A leucine sits in a loop of the target, a Rap1a/Tai family immunity protein from Mesorhizobium sp. AR07, right where a 126-residue nanobody meets it. The structures and outcomes described here all come from computation, and none has been measured in the lab.

The target sequence: MKRNLIGPAALLMSALFAHQANAADAIENVQSLLGACKAGYGTFGNGYCLGYVGGFADAMVDNELAAKQAGLGRLGVICVSDPSPTYGAYVQAFVNWAQAHPANWQESKSNGVLEGLSQTWPCP

The starting nanobody: QVQLVESGGGSVQAGGSLRLSCAASGNTSSILIMGWFRQAPGKEREGVAALLVSSGNAYYADSVKGRFTVSLDNAKNTVYLQMNSLKPEDTALYYCAAIPKGSVGLALLPAAYAYWGQGTQVTVSA

A model of the two together, with the target as the first chain:
Amino acid sequence: MKRNLIGPAALLMSALFAHQANAADAIENVQSLLGACKAGYGTFGNGYCLGYVGGFADAMVDNELAAKQAGLGRLGVICVSDPSPTYGAYVQAFVNWAQAHPANWQESKSNGVLEGLSQTWPCP
Amino acid sequence: QVQLVESGGGSVQAGGSLRLSCAASGNTSSILIMGWFRQAPGKEREGVAALLVSSGNAYYADSVKGRFTVSLDNAKNTVYLQMNSLKPEDTALYYCAAIPKGSVGLALLPAAYAYWGQGTQVTVSA
């Protein structure tokens, strides 16, 4: 009896590549980020959305603080309150914007997050 | 490709007013932010005012807040800078600039801008 020596290892390697490639390609624009944000709790998409949108907001807040400390004045277009909004609030701001703007769904996800947050927390 | 053309510069006495215009052409639907910058002789270029094209929300340097107003005419793809209560320290070459969509939106940082006009001179005499 001859055993097939290529079966289980090749299948595992293929599954790993497929999973990583699909995740990277699926979340690049407003439409795909919206889908990720609406995915159920505990999914990869939901975790990605919280991390991306929350990380974007945190980076903008930190850059604005650094600019103030350096005497550069206002750099950004998003003026969040103190204390800062929750990650859930940031995500909802993006979702609201994306759902209201289907014509923009092919734009980069970063543009959608910026637009949603800037419309929700405009500067005085 | 976006092209920007400034106009409205000139000379005025302190306390006077000027209105600058910046007409955008080319791929104007790709513009996220339009901004105004200035450079006095021997100084670095600094942000003056900017606006987010989608909403018209405006952003100002502290040194001009309350005196300068930026606004947008979407139909003409033209941004304006109304400069009131001008001071001699406002004397500079004024530039219009634009940030394309997909940027992080750093509205008063010159390094964030991809497209620049040629500039228009503003001179404020004592």
């Amino acid at each position: 009896m001859k055993r097939n020596l290529i079966g289980p290892a090749a299948l595992l390697m293929s599954a790993l590549f497929a999973h990583q490639a699909n995740a990277a390609d699926a979340i690049e624009n407003v439409q795909s980020l919206l889908g990720a944000c609406k995915a159920g709790y505990g999914t990869f998409g939901n975790g990605y959305c919280l991390g991306y949108v929350g990380g974007f907001a945190d980076a903008m807040v930190d850059n604005e603080l650094a600019a103030k400390q350096a005497g550069l004045g206002r750099l950004g277009v998003i003026c969040v309150s103190d204390p800062s909004p929750t990650y859930g609030a940031y995500v909802q701001a993006f979702v609201n914007w994306a759902q209201a703007h289907p014509a923009n769904w092919q734009e980069s996800k970063s543009n959608g997050v910026l637009e949603g947050l800037s419309q929700t927390w405009p500067c005085p | 490709q976006v092209q920007l053309v400034e106009s409205g510069g000139g000379s005025v006495q302190a306390g006077g007013s000027l209105r600058l215009s910046c007409a955008a052409s080319g791929n104007t639907s790709s513009i996220l932010i339009m901004g105004w910058f200035r450079q006095a002789p021997g100084k670095e270029r600094e942000g003056v005012a900017a606006l987010l094209v989608s909403s018209g929300n405006a952003y100002y340097a502290d040194s001009v807040k309350g005196r300068f107003t930026v606004s947008l005419d979407n139909a003409k793809n033209t941004v304006y800078l109304q400069m009131n209560s001008l001071k001699p320290e406002d004397t500079a070459l004024y530039y219009c600039a634009a940030i394309p969509k997909g940027s992080v939106g750093l509205a008063l940082l010159p390094a964030a801008y991809a497209y620049w006009g040629q500039g228009t001179q503003v001179t404020v005499s004592a």

Residues are numbered sequentially along each chain, not by an antibody scheme. That leucine is the target's Leu75. The nanobody's CDR3 rests Leu108 and Leu109 against it and forms a backbone hydrogen bond to it through Ala107. Elsewhere, the binder's Leu32 meets the target's Leu114, Ser54 hydrogen-bonds to Glu115, and Lys101 forms a salt bridge with Glu107. Binder Tyr59 lies against Val77 and Cys123 and hydrogen-bonds to the Val77 backbone. Every change below is to the binder.

The first trial changes CDR3: Gly102 to Leu, Ala107 to Arg, Leu108 to Tyr and Leu109 to Met. Predicted affinity is far lower than at the start. Three of these positions engaged the target's Leu75, but the variant has no reliable placement, so the cause is unclear.

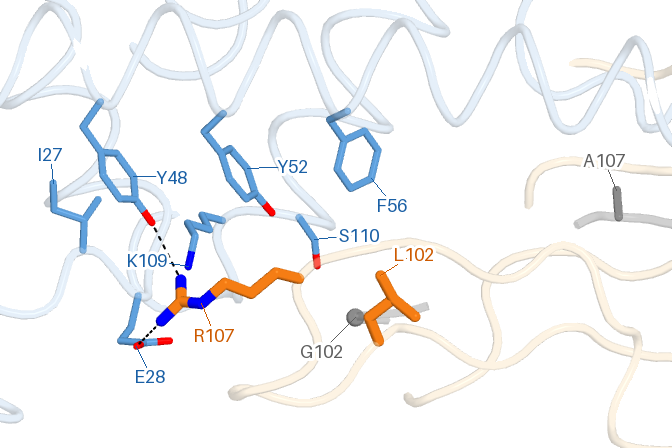
Gly102 to Leu and Ala107 to Arg, with old side chains gray, new ones orange and target residues, including Phe56, Lys109 and Ser110, blue. These views use one predicted model apiece and draw its polar contacts as dashes; a bond that most other predictions lack is treated as absent in the text.

Leu52 to Phe in CDR2 and Ser103 to Asn in CDR3 come next, and the calculation strongly disfavors them. Both original residues grazed the target's Leu114. A phenyl ring may be too bulky here, though the model is too uncertain to show it.

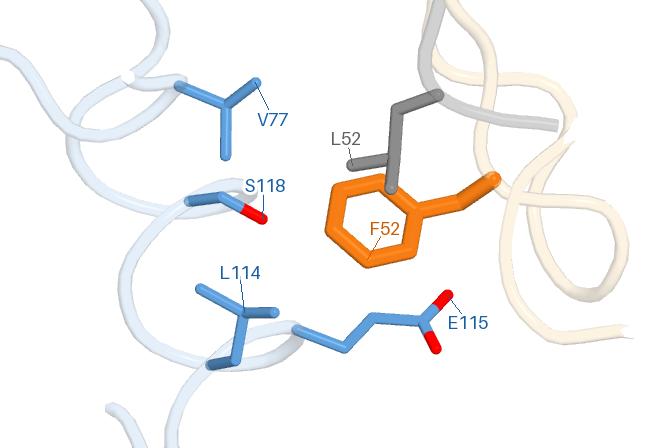
Leu52 to Phe, with the target's Val77, Leu114, Glu115 and Ser118.

Trial 3 combines Ser54 to Asp, Gly102 to Leu, Leu106 to Met and Ala107 to Val, and underperforms badly in silico. No dependable complex emerges. One suspect is the aspartate, which puts a negative charge where serine hydrogen-bonded to the target's acidic Glu115.

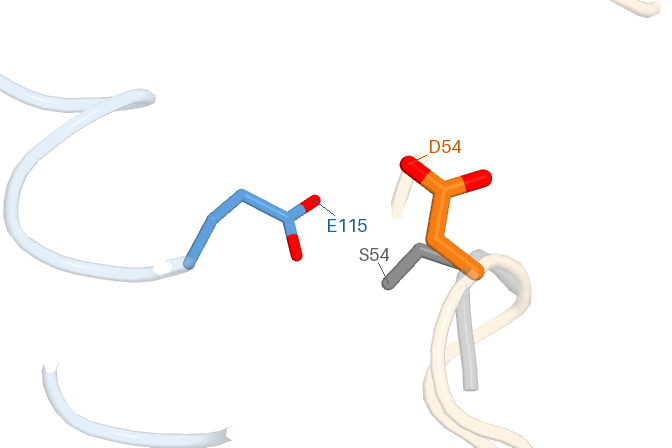
Ser54 to Asp by the target's Glu115, with the variant laid onto the earlier pose.

Gly56 to Arg in CDR2, with Leu106 to Tyr in CDR3, is expected to enhance affinity. Position 56 makes no lasting contact either way. Leu106 only brushed the target's Leu75, whereas tyrosine lies against it and hydrogen-bonds to Asn63. A ring with a polar tip suits such mixed surroundings and probably explains the gain. Both changes enter the running best.

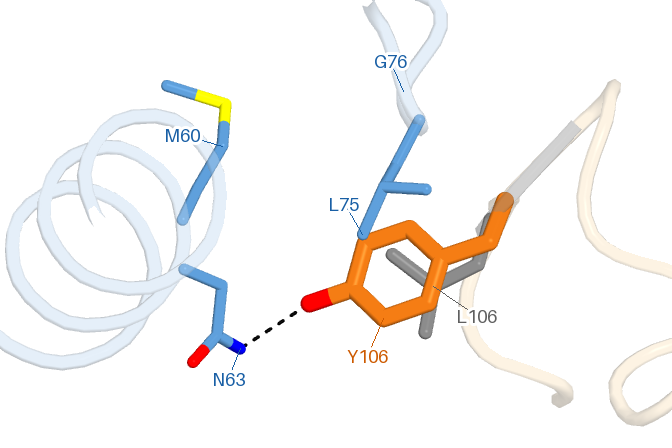
Leu106 to Tyr, with the target's Met60, Asn63, Leu75 and Gly76.

Trial 5 makes Leu52 to Pro, Tyr59 to Arg, Tyr106 to Trp and Leu108 to Trp. Predicted affinity falls steeply, and the binding geometry is unresolved. Both replaced tyrosines supplied hydrogen bonds and nonpolar contact, so their loss could matter, as could proline's constraint on the backbone.

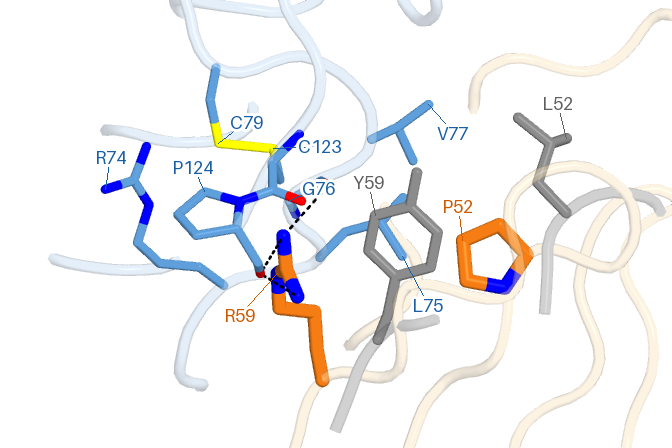
Tyr59 to Arg and Leu52 to Pro, with target residues including Val77, Cys79 and Cys123.

Pairing Asn57 to Arg in CDR2 with Tyr106 to Leu is expected to reduce affinity sharply. Asn57 only skimmed the target's Ser118 and Pro122, while leucine cannot replace tyrosine's hydrogen bond to Asn63. The pose is uncertain, and either change could be responsible.

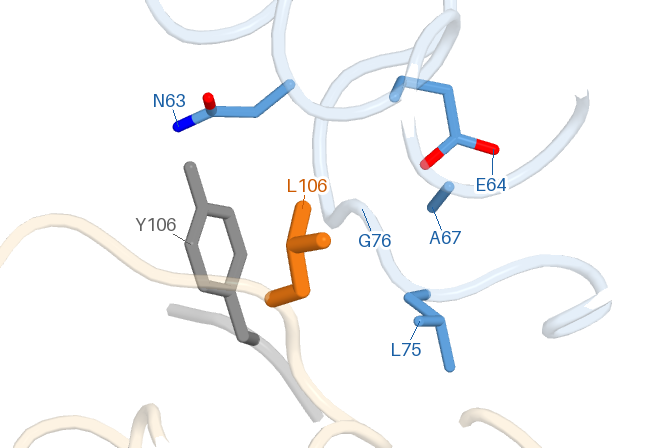
Tyr106 to Leu, with target residues including Asn63, Glu64 and Leu75.

Trial 7 reworks CDR3 with Ile99 to Glu, Val104 to Leu, Ala107 to Ile and Leu108 to Phe. It outperforms the running best in silico. Ile107 keeps the backbone bond to the target's Leu75 and adds contact with Arg74, whose long side chain offers some nonpolar surface. Leu104 reaches lightly toward Phe56 and Met60 as well as Leu114, while Glu99 and Phe108 have no persistent partners.

Around them, binder Leu52 settles against Val77 and Tyr106 against Met60, although Tyr59 loses its hydrogen bond. Better nonpolar packing is a plausible reason for the gain, but no single change can claim it. All four are carried forward.

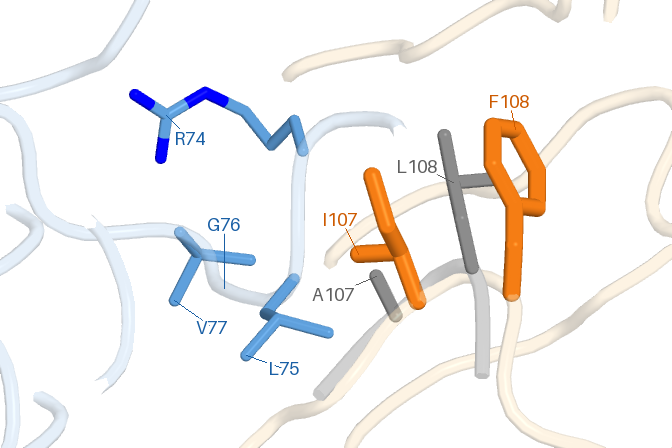
Ala107 to Ile and Leu108 to Phe, with the target's Arg74, Leu75, Gly76 and Val77.

With Ser54 to Asp and Ile107 to Met, predicted affinity is much lower. Methionine preserves the contacts at 107 and adds the target's Val77, but Asp54 sits close to Glu115, trading a hydrogen bond for likely repulsion. Binder Tyr106 also loses Met60 and Asn63. New backbone hydrogen bonds to Val77 apparently do not compensate.

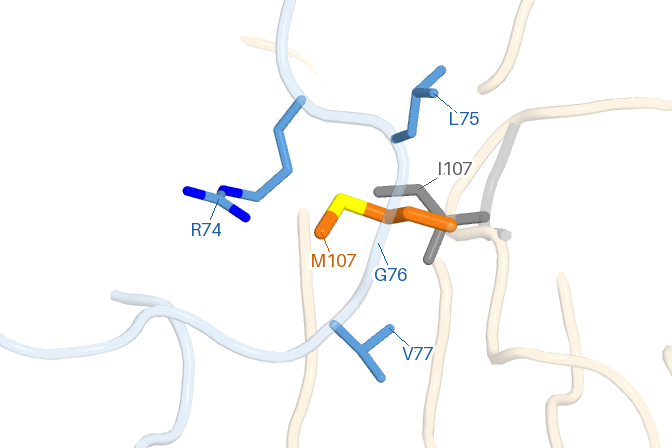
Ile107 to Met, with the target's Arg74, Leu75, Gly76 and Val77.

Trial 9, Ser54 to Asn with Gly102 to Asp, is disfavored by the calculation. Asparagine keeps the hydrogen bond to the target's Glu115, Asp102 adds one to Ser108, and Tyr59 regains its own. These contacts do not explain the decline.

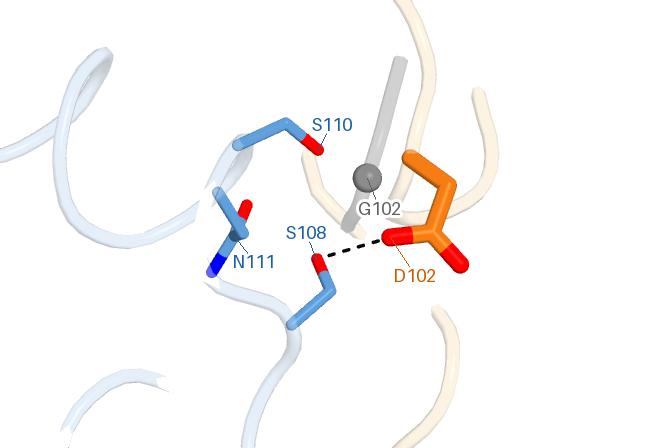
Gly102 to Asp, with the target's Ser108, Ser110 and Asn111.

Leu52 to Phe together with Gly105 to Leu underperforms by a wide margin in silico. Leu52 rested against the target's Val77, and Gly105 lay near Leu75, Gly76, Val77 and Leu114. Larger residues may crowd this space, but no trustworthy structure confirms that.

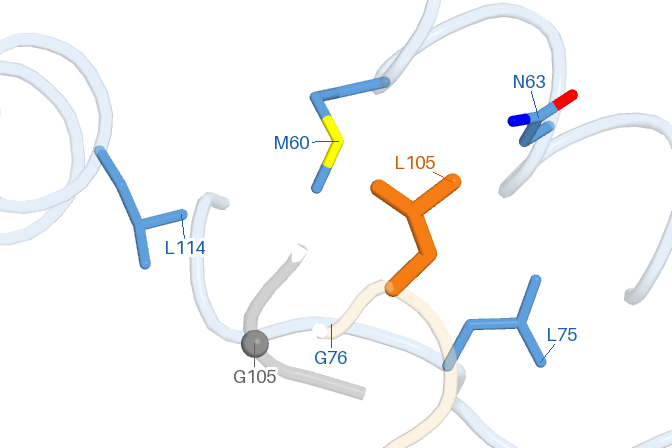
Gly105 to Leu near the target's Leu75, Gly76 and Leu114, with the variant laid onto the earlier pose.

Trial 11 makes Ile33 to Val in CDR1 and Ser54 to Asn, and predicted affinity is lower. Asn54 again bonds to the target's Glu115. The shorter valine loses a faint contact with Val77, and Leu52 also slips away from it. That loosening may outweigh the contacts Tyr59 and Ile107 gain there.

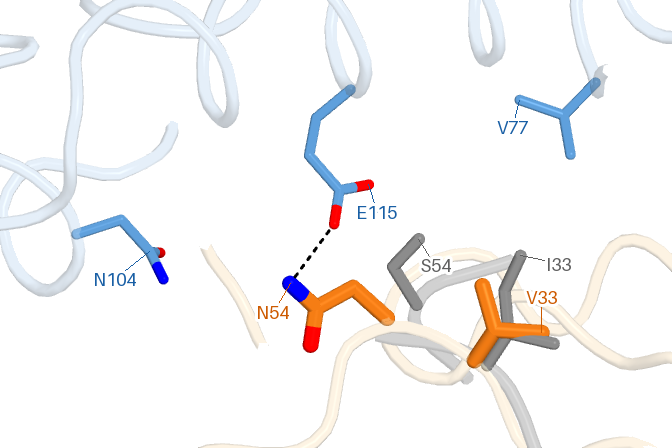
Ser54 to Asn and Ile33 to Val, with the target's Val77, Asn104 and Glu115.

The calculation heavily disfavors the next pair, Tyr106 to Leu and Ile107 to Ser. Leucine still meets the target's Leu75 but gives up Met60 and Asn63. Serine retains the backbone bond but loses Arg74, and Leu52 leaves Val77. The smaller side chains seem to leave too much of this surface uncovered.

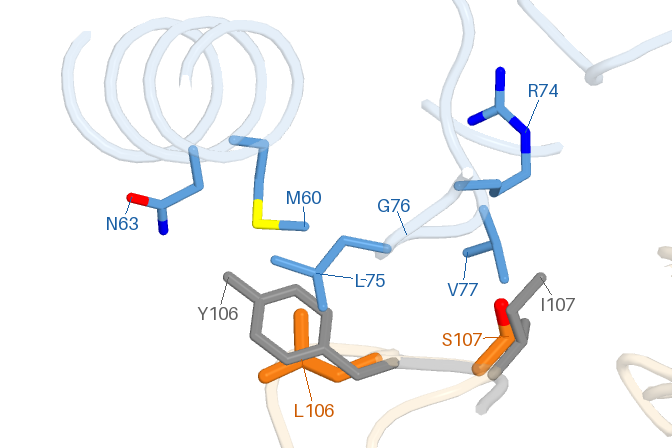
Tyr106 to Leu and Ile107 to Ser, with target residues including Met60, Asn63, Arg74 and Leu75.

Ile33 to Met and Gly102 to Gln, in trial 13, are expected to reduce affinity. Methionine presses against the target's Val77, glutamine meets Ser108, and Ile107 gains contacts, yet Tyr106 loses Met60. That loss may matter, or the loop may need glycine's flexibility.

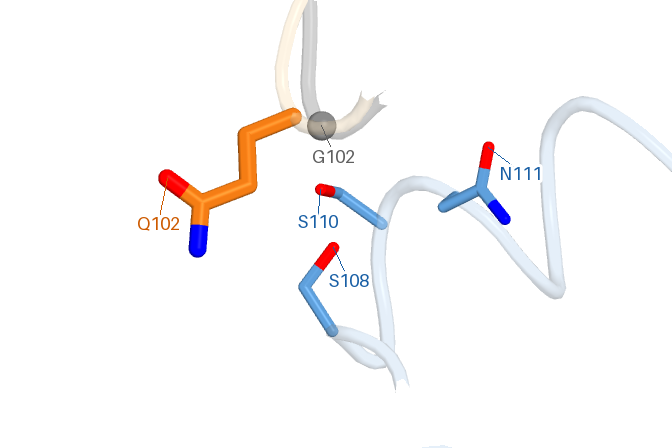
Gly102 to Gln, with the target's Ser108, Ser110 and Asn111.

When Gly102 to Tyr accompanies Tyr106 to Leu, predicted affinity drops a long way. The new tyrosine only grazes the target's Ser108. Leu106 hardly reaches Leu75 and loses Met60 and Asn63, again suggesting that the tyrosine at 106 is valuable.

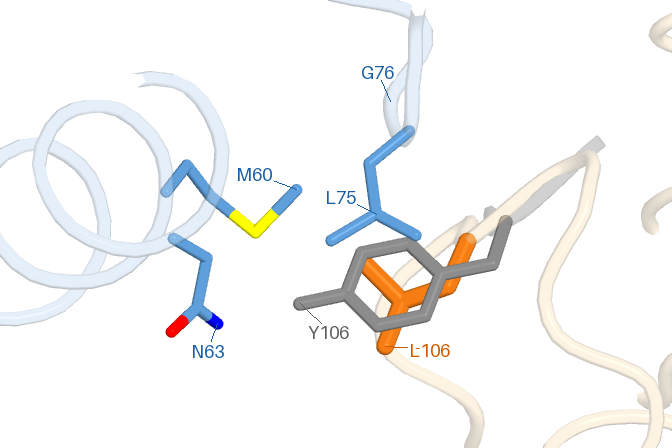
Tyr106 to Leu, with the target's Met60, Asn63, Leu75 and Gly76.

Trial 15 brings together Leu52 to Phe, Ser103 to Thr, Leu104 to Phe and Tyr106 to Arg. It underperforms severely in silico, with no convincing placement. Arginine may be a poor substitute for a ring lying against the target's nonpolar Met60 and Leu75, and the phenylalanines may not fit.

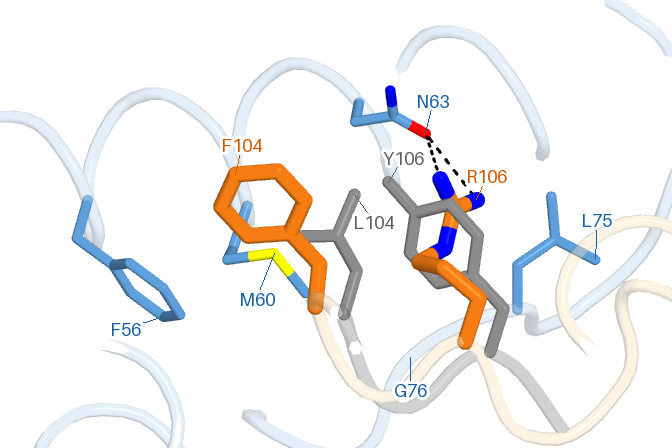
Tyr106 to Arg and Leu104 to Phe, with target residues including Phe56, Met60 and Leu75.

Leu32 to Ile, Tyr59 to Trp, Gly105 to His and Tyr106 to Ile are together expected to reduce affinity greatly. They alter residues facing the target's Leu114, Val77, Leu75 and Asn63 all at once. Isoleucine has no hydroxyl for Asn63, but the ill-defined complex prevents assigning a cause.

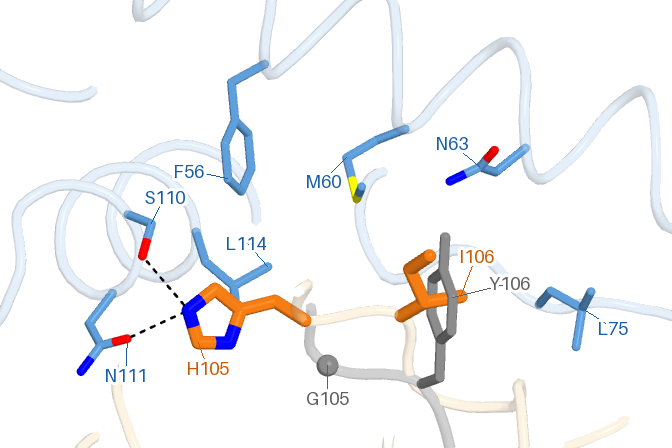
Gly105 to His and Tyr106 to Ile, with target residues including Met60, Asn63, Leu75 and Leu114.

Trial 17 makes Thr28 to Ile in CDR1, plus Leu104 to Gly, Ile107 to Ala and Phe108 to Leu. Predicted affinity is lower. Position 28 stays out of contact, Gly104 no longer reaches the target's Phe56 or Met60, and Ala107 loses Arg74. Binder Leu52 and Tyr106 also part from Val77 and Met60. Leu109's renewed contact with Leu75 and Tyr59's restored hydrogen bond seem insufficient to offset this.

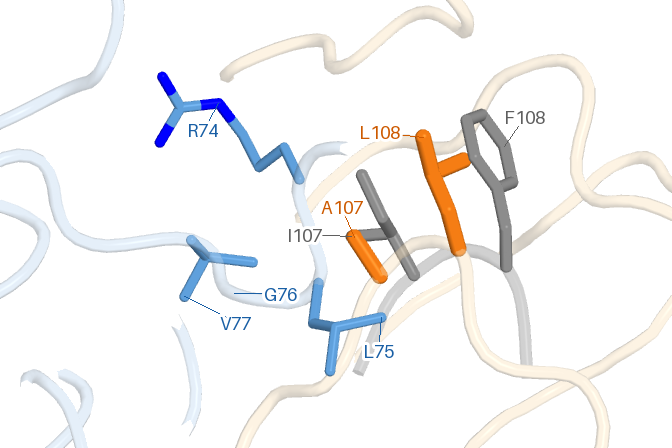
Ile107 to Ala and Phe108 to Leu, with the target's Arg74, Leu75, Gly76 and Val77.

The best design overall comes from trial 7 and carries Arg56, Glu99, Leu104, Tyr106, Ile107 and Phe108. Its interface is modelled with confidence, and its predicted affinity is far higher than the starting nanobody's.

The final sequence: QVQLVESGGGSVQAGGSLRLSCAASGNTSSILIMGWFRQAPGKEREGVAALLVSSRNAYYADSVKGRFTVSLDNAKNTVYLQMNSLKPEDTALYYCAAEPKGSLGYIFLPAAYAYWGQGTQVTVSA

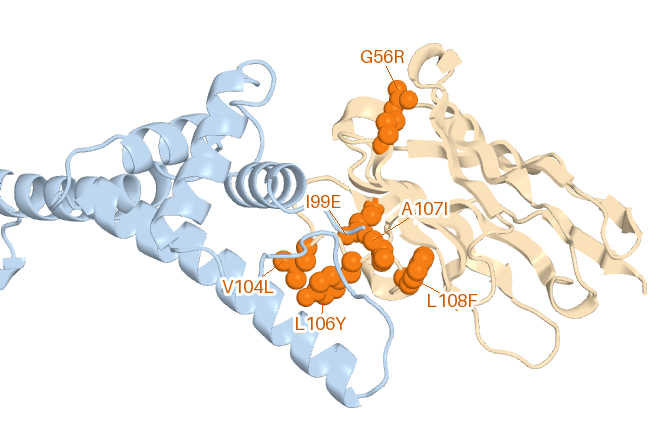
The final complex, with the target pale blue, the binder pale orange and side chains that differ from the start as orange spheres.

Against this target, the predictions favor a CDR3 that fits closely around Leu75. They point to tyrosine at binder position 106, covering Met60 and Leu75 while hydrogen-bonding to Asn63, and to a nonpolar isoleucine at 107, meeting Arg74 while its backbone bonds to Leu75. In support are the binder's Leu32 against Leu114, Leu52 and Tyr59 against Val77, a small neutral Ser54 for Glu115, and a positive Lys101 for Glu107.

The predictions disfavor designs that put a negative charge at binder position 54, replace Tyr106 or Leu52, or give side chains to Gly102 or Gly105, though each of these changes came with others. Extra contacts alone are a poor guide, since several variants gain hydrogen bonds and still have lower predicted affinity.